Engineer: The target is a cold-shock domain (CSD) protein, with this sequence: MATVKGTVKWFNSRKGFGFINSEEGTDIFVHYTALSGRDDEYKTLNENDKVEFEIVEGQKGPQASNVVVTEKAPPNPYNSGGKRDFRF

The starting design is a 94-residue minibinder: SRQLRYIYESMMSVLEDLMIEMNRKGLSVRRIREFADEMFDDVAYFLTEMAREKVLRSDSRRDIRRARREARRLMRKFRRRARAILREYRRANQ

Predicted starting complex, target first:
């Protein structure tokens, strides 16, 4: 299956979802469970991270799958780390 | 417009799934409402940004107004759906 490249447009770590801007300019929904890696590893995204992923058809339309961060963005000074986590 | 609906449907799905889990874990209706309000702010942000990006790709003032109207309609639908879910939980938890 073709791997798509993109840049994280926004990701809310507390709610566990966000959007990736694909190379073709469309925004693709991503849920934290689609991030690759072990459960005890870093599984979040930051604005402007470079990623590779696959697009799968979900019940509510396309969404990202097997998301891998290929290049981390510099720290975002406006990203306050909100402490409440809604991920279960 | 298709992208606007996609954003709405994706975020509404997250809202519904997380509200179900919050209710299952015994969180109060007040806490679930706080989550829904924060989701509303996220929805507002993304729908507004998508409408703005569509404008940048179009020179038509008519297209700008249509995109903004569609975004506002979707915002109202999001809020109504969240309120309906909260009403169900209040009834079930009385």

Where does it sit?

Analyst: Its first two helices lie across the target's strands, covering the aromatic residues Trp10, Phe17, Phe19 and Phe29. Around these are the target's Lys9 and Lys15, and a tail carrying Arg84, Phe86 and Phe88. Every structure here is a computer model, and every binding outcome is predicted from such models, not measured.

Engineer: What does Q3Y do, at the start of helix 1?

Analyst: It comes out behind the starting design in the prediction. The binder's Gln3 only grazes the target's Thr26 and Asp27. A bulky ring may suit that polar edge poorly, but the variant has no reliable placement to confirm it.

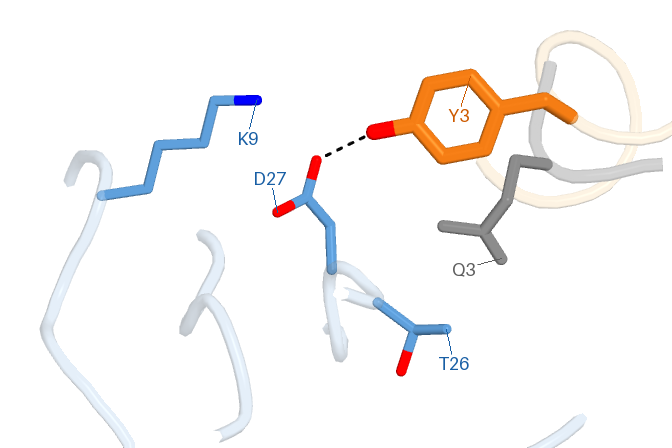
Q3Y near the target's Lys9, Thr26 and Asp27, with the old side chain gray, the new one orange and target residues blue. Only one of the repeated predictions is pictured each time, with dashes for its possible hydrogen bonds; only those that persist from model to model count as bonds in the text.

Engineer: And E16D, further along that helix?

Analyst: The prediction puts it behind. The binder's Glu16 just reaches the target's Lys60. Aspartate keeps the charge but is shorter and less favorable in a helix. Either could matter, though the variant's position on the target is uncertain.

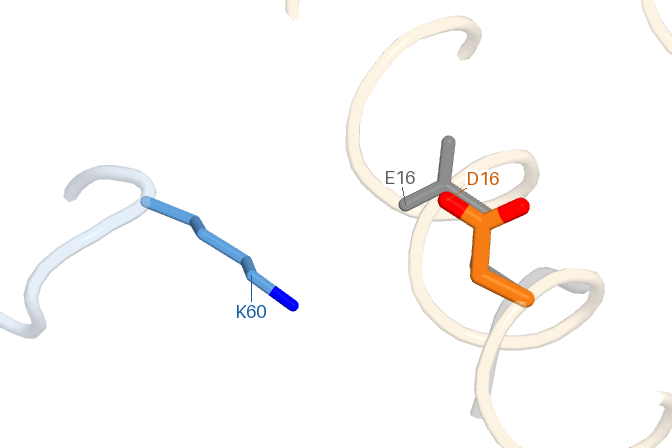
E16D beside the target's Lys60.

Engineer: What about D42G in helix 2?

Analyst: This variant also falls behind. The binder's Asp42 rests against the target's Trp10 and forms a salt bridge with Lys15. No dependable complex emerges, but glycine has no side chain for either job and tends to loosen helices.

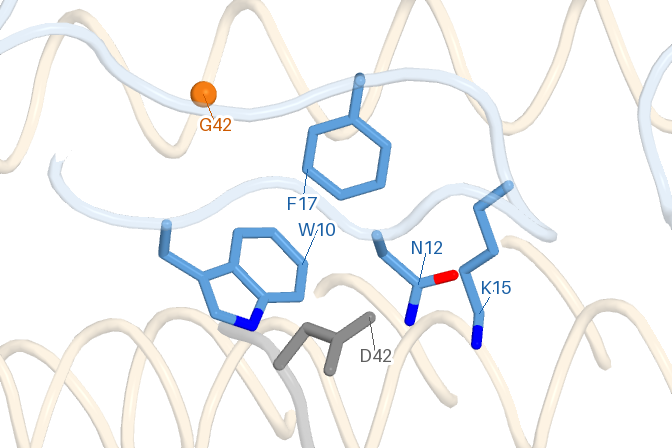
D42G, overlaid on the earlier design's pose, with the target's Trp10, Asn12, Lys15 and Phe17.

Engineer: How does I7L fare?

Analyst: It comes out behind in the prediction. The binder's Ile7 lies against the target's Phe19. Leucine is the same size but branches further from the backbone, so shape may matter here, although the variant's model is too uncertain to show how.

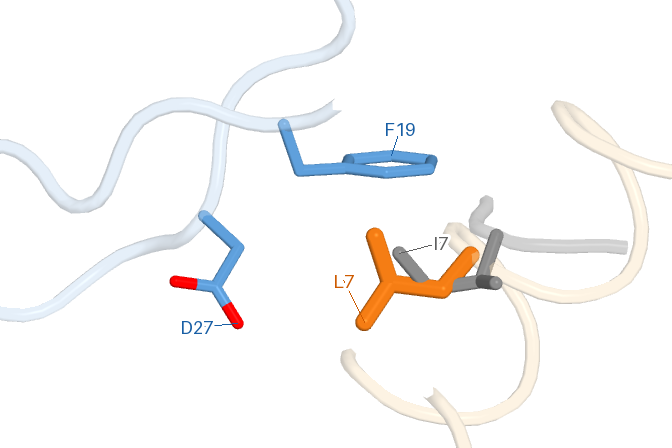
I7L near the target's Phe19 and Asp27.

Engineer: And M11H, one turn along?

Analyst: That lands far behind. The binder's Met11 fits against both Phe17 and Phe19 of the target. The variant finds no convincing placement. Presumably a rigid, polar histidine cannot replace a flexible, hydrophobic chain on those rings.

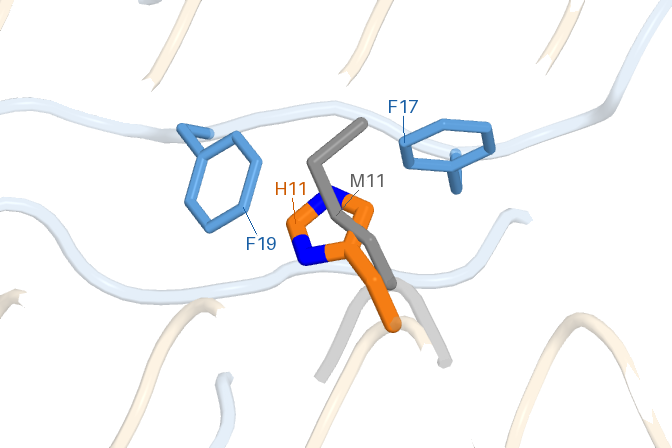
M11H, overlaid on the earlier design's pose, with the target's Phe17 and Phe19.

Engineer: What happens with E38Q in helix 2?

Analyst: It trails in the prediction. The binder's Glu38 pairs with the target's Lys15 and leans on Phe86. Glutamine keeps nearly the same shape without the charge, which suggests the salt bridge matters, though the new contacts cannot be read reliably.

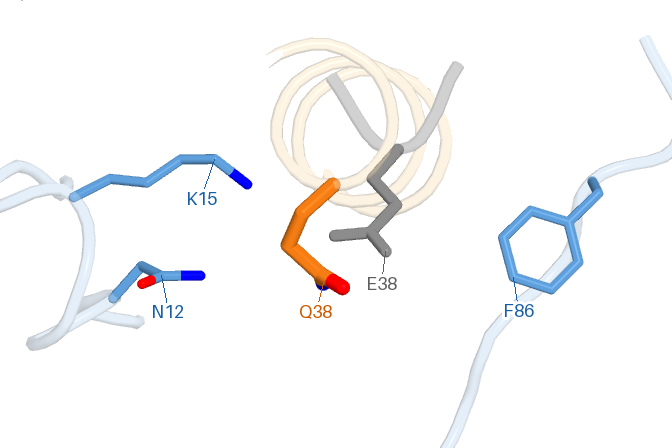
E38Q with the target's Asn12, Lys15 and Phe86.

Engineer: Back at position 42, what about D42W?

Analyst: Behind the starting design as well. Tryptophan might seem a partner for the target's Trp10, but it gives up the charge facing Lys15, and the complex is poorly defined. With both glycine and tryptophan trailing, the small acid itself seems to count.

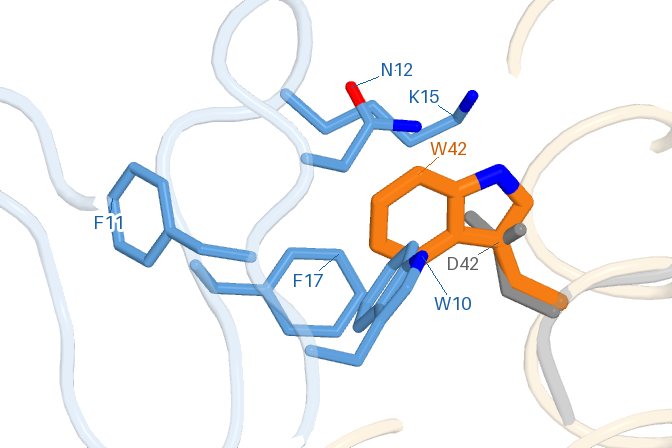
D42W, overlaid on the earlier design's pose, with the target's Trp10, Asn12, Lys15 and Phe17.

Engineer: And E38W?

Analyst: It too comes out behind, with no trustworthy placement. A ring could in principle meet the target's Phe86, but like glutamine it cannot form the salt bridge to Lys15. Lost charge is the likely common cause.

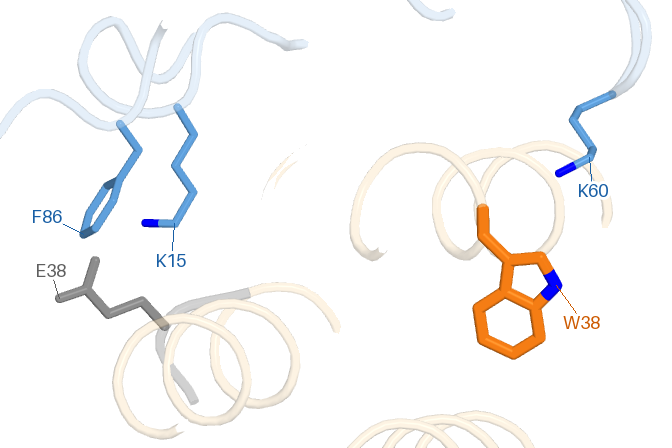
E38W, overlaid on the earlier design's pose, with the target's Lys15, Lys60 and Phe86.

Engineer: What does E49R do, further along helix 2?

Analyst: It comes out far ahead in the prediction and becomes the incumbent, the design to beat. The binder's Glu49 has no lasting contact with the target. Arg49 lies along the target's Lys9, hydrogen-bonds to its backbone and forms a salt bridge with Glu47. Arginine's reach and positive charge probably turn an idle position into an anchor. Elsewhere, the binder's Gln3 gains a hydrogen bond to the target's Asp27 backbone, and Glu38 a salt bridge to the target's Arg84.

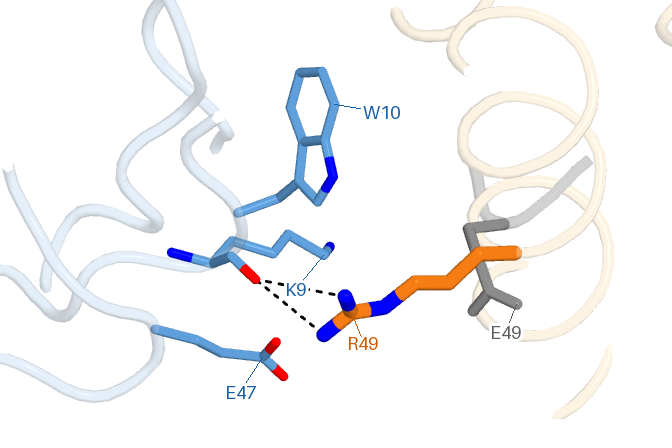
E49R with the target's Lys9, Trp10 and Glu47.

Engineer: With Arg49 in place, how does I7F/M39Q do?

Analyst: The pair falls far behind the incumbent. The binder's Ile7 contacts the target's Phe19, while Met39 lies against Lys15 and Phe17. Phenylalanine adds bulk and glutamine brings polarity to an aromatic surface. Without a credible complex or either substitution alone, the blame cannot be divided.

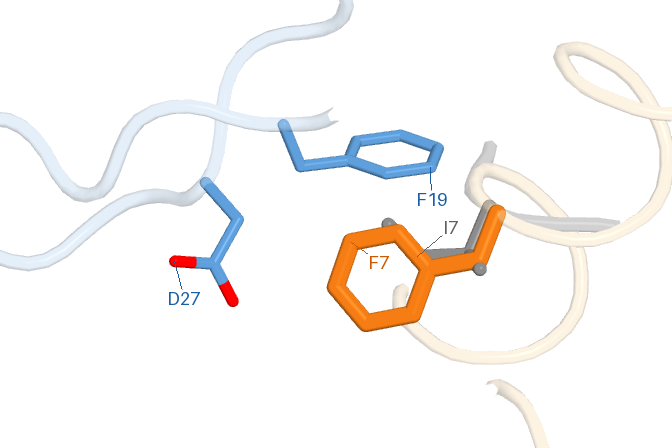
I7F near the target's Phe19 and Asp27.

Engineer: And I7M by itself?

Analyst: The prediction has it behind the incumbent. Met7 keeps the contact with the target's Phe19 and adds Asp27, but contacts vanish elsewhere. The binder's Met11 leaves the target's Trp10, Glu34 loses its salt bridge to the target's Arg84, and Arg49 no longer lies along Lys9. Given the leucine result, isoleucine's compact branching may seat the helix better.

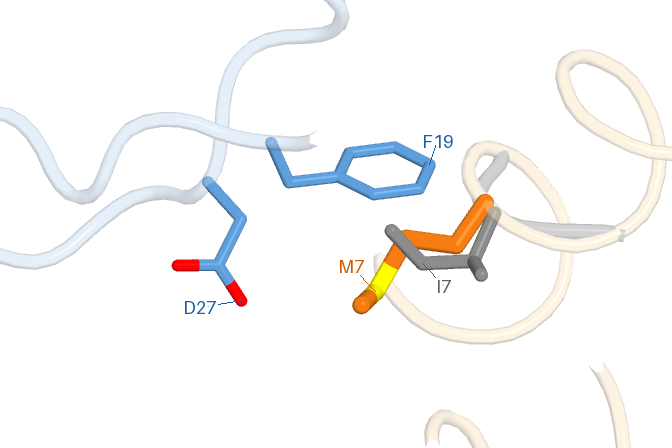
I7M with the target's Phe19 and Asp27.

Engineer: What about I20A in helix 1?

Analyst: It comes out ahead, so Ala20 joins Arg49 in the incumbent. Neither isoleucine nor alanine here touches the target consistently, so contacts do not explain the result. Alanine's preference for helices is one possibility.

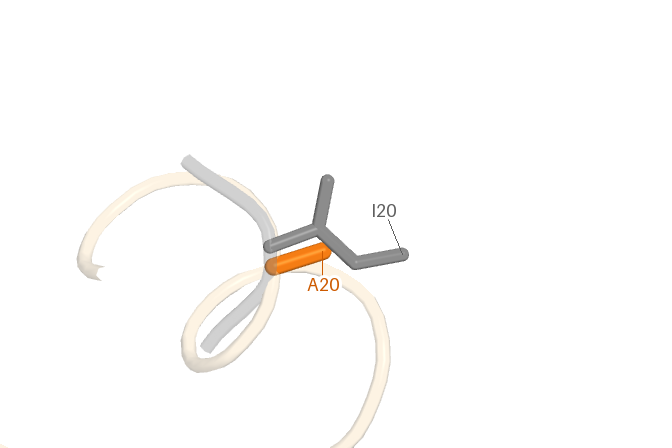
I20A, with no target residue close enough to be drawn.

Engineer: How does L18K/F46L compare, with a substitution in each helix?

Analyst: This variant moves ahead in the prediction, and both substitutions are carried forward. The binder's Lys18 keeps leucine's contact with the target's Phe88 and adds a hydrogen bond to the Phe86 backbone. A long chain with a polar tip can do both. The smaller Leu46 still meets the target's Trp10 and Phe19 but gives up Lys9.

Meanwhile the binder's Tyr6 gains contact with the target's Phe19 and Asp27, Ile7 also reaches Asp27, and Ser10 loses the target's Phe29. The helices may settle a little differently, but neither substitution can be credited alone.

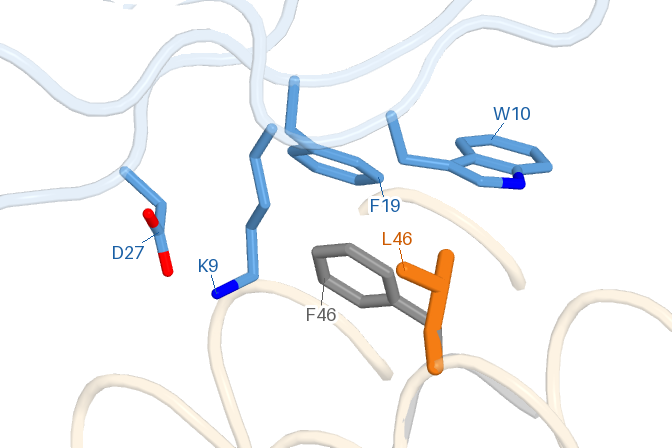
F46L with the target's Lys9, Trp10, Phe19 and Asp27.

Engineer: And D42P/E53Y, both in helix 2?

Analyst: Far behind the incumbent, and without a well-defined complex. In the incumbent, Asp42 hydrogen-bonds to the target's Asn12 besides meeting Trp10 and Lys15, and Glu53 pairs with the target's Lys9. Both acids go, and proline tends to break a helix. Any of these could contribute.

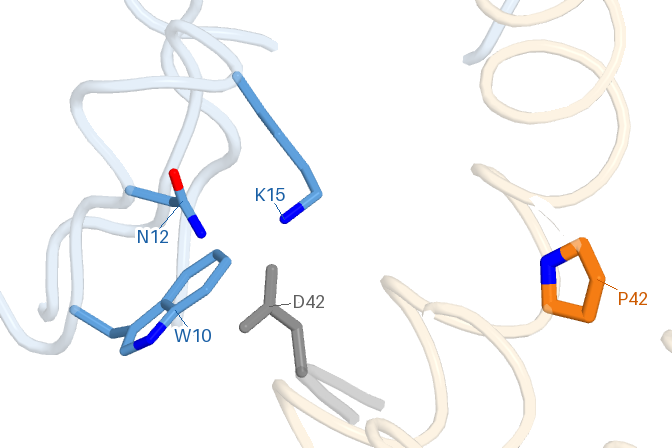
D42P, overlaid on the earlier design's pose, with the target's Trp10, Asn12 and Lys15.

Engineer: What does E38H/R49Y give?

Analyst: The prediction leaves it far behind. The incumbent's Glu38 bridges to the target's Arg14 and Lys15, while Arg49 holds Glu47 and the Lys9 backbone. The variant's placement is unreliable, but histidine and tyrosine would be expected to lose those salt bridges. That fits the earlier results at both positions, though their shares cannot be separated.

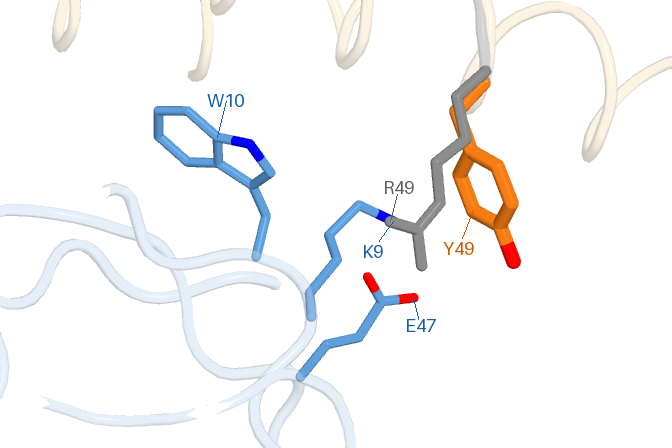
R49Y, overlaid on the earlier design's pose, with the target's Lys9, Trp10 and Glu47.

Engineer: What about S10K in helix 1?

Analyst: It comes out about level, so the incumbent stays. The binder's Ser10 touches the target's Phe19. Lysine keeps that contact, adds Phe29 and hydrogen-bonds to the backbone of Lys60, Gly61 and Pro62, while the binder's Glu21 loses the target's Phe88. That loss, or the cost of pinning down a flexible, charged chain, may offset the new contacts.

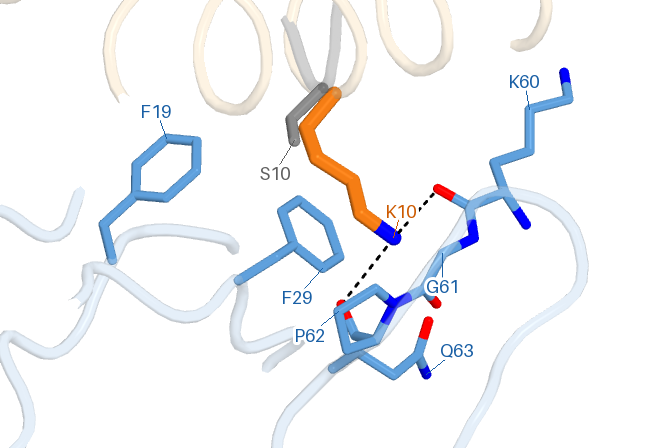
S10K with the target's Phe19, Phe29, Lys60, Gly61 and Pro62.

Engineer: Which design is best overall?

Analyst: The one carrying L18K/I20A/F46L/E49R. It comes out far ahead of the start in the prediction, with a confidently modeled interface. Its sequence is: SRQLRYIYESMMSVLEDKMAEMNRKGLSVRRIREFADEMFDDVAYLLTRMAREKVLRSDSRRDIRRARREARRLMRKFRRRARAILREYRRANQ

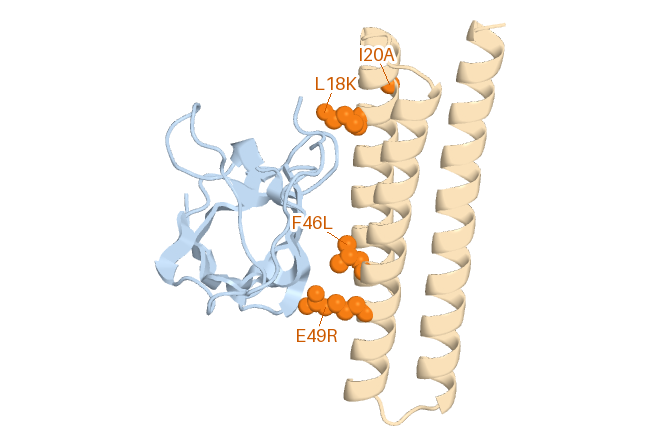
The final complex, with the target pale blue, the binder pale orange and the side chains that differ from the start as orange spheres.

Engineer: So what does this target want from a binder?

Analyst: The predictions favor hydrophobic side chains of the right shape over the target's aromatic face. On the binder, that means isoleucine at 7 against Phe19 and methionine at 11 against Trp10, Phe17 and Phe19. Tyr6, Val14, Met39 and Leu46 complete that surface, while Lys18, Met22 and Phe35 meet the target's aromatic tail, though none of these is varied alone.

Around that core, they favor matched charges: acids at binder positions 38 and 42 facing the target's Lys15, and arginine at 49 reaching Glu47 and the Lys9 backbone, the largest predicted gain. Away from the interface, alanine is preferred to isoleucine at 20.

They argue against removing those acids, putting histidine at 11, reshaping Ile7, or placing glycine or proline at 42 in mid-helix. Extra contacts, as Lys10 shows, do not by themselves improve predicted binding.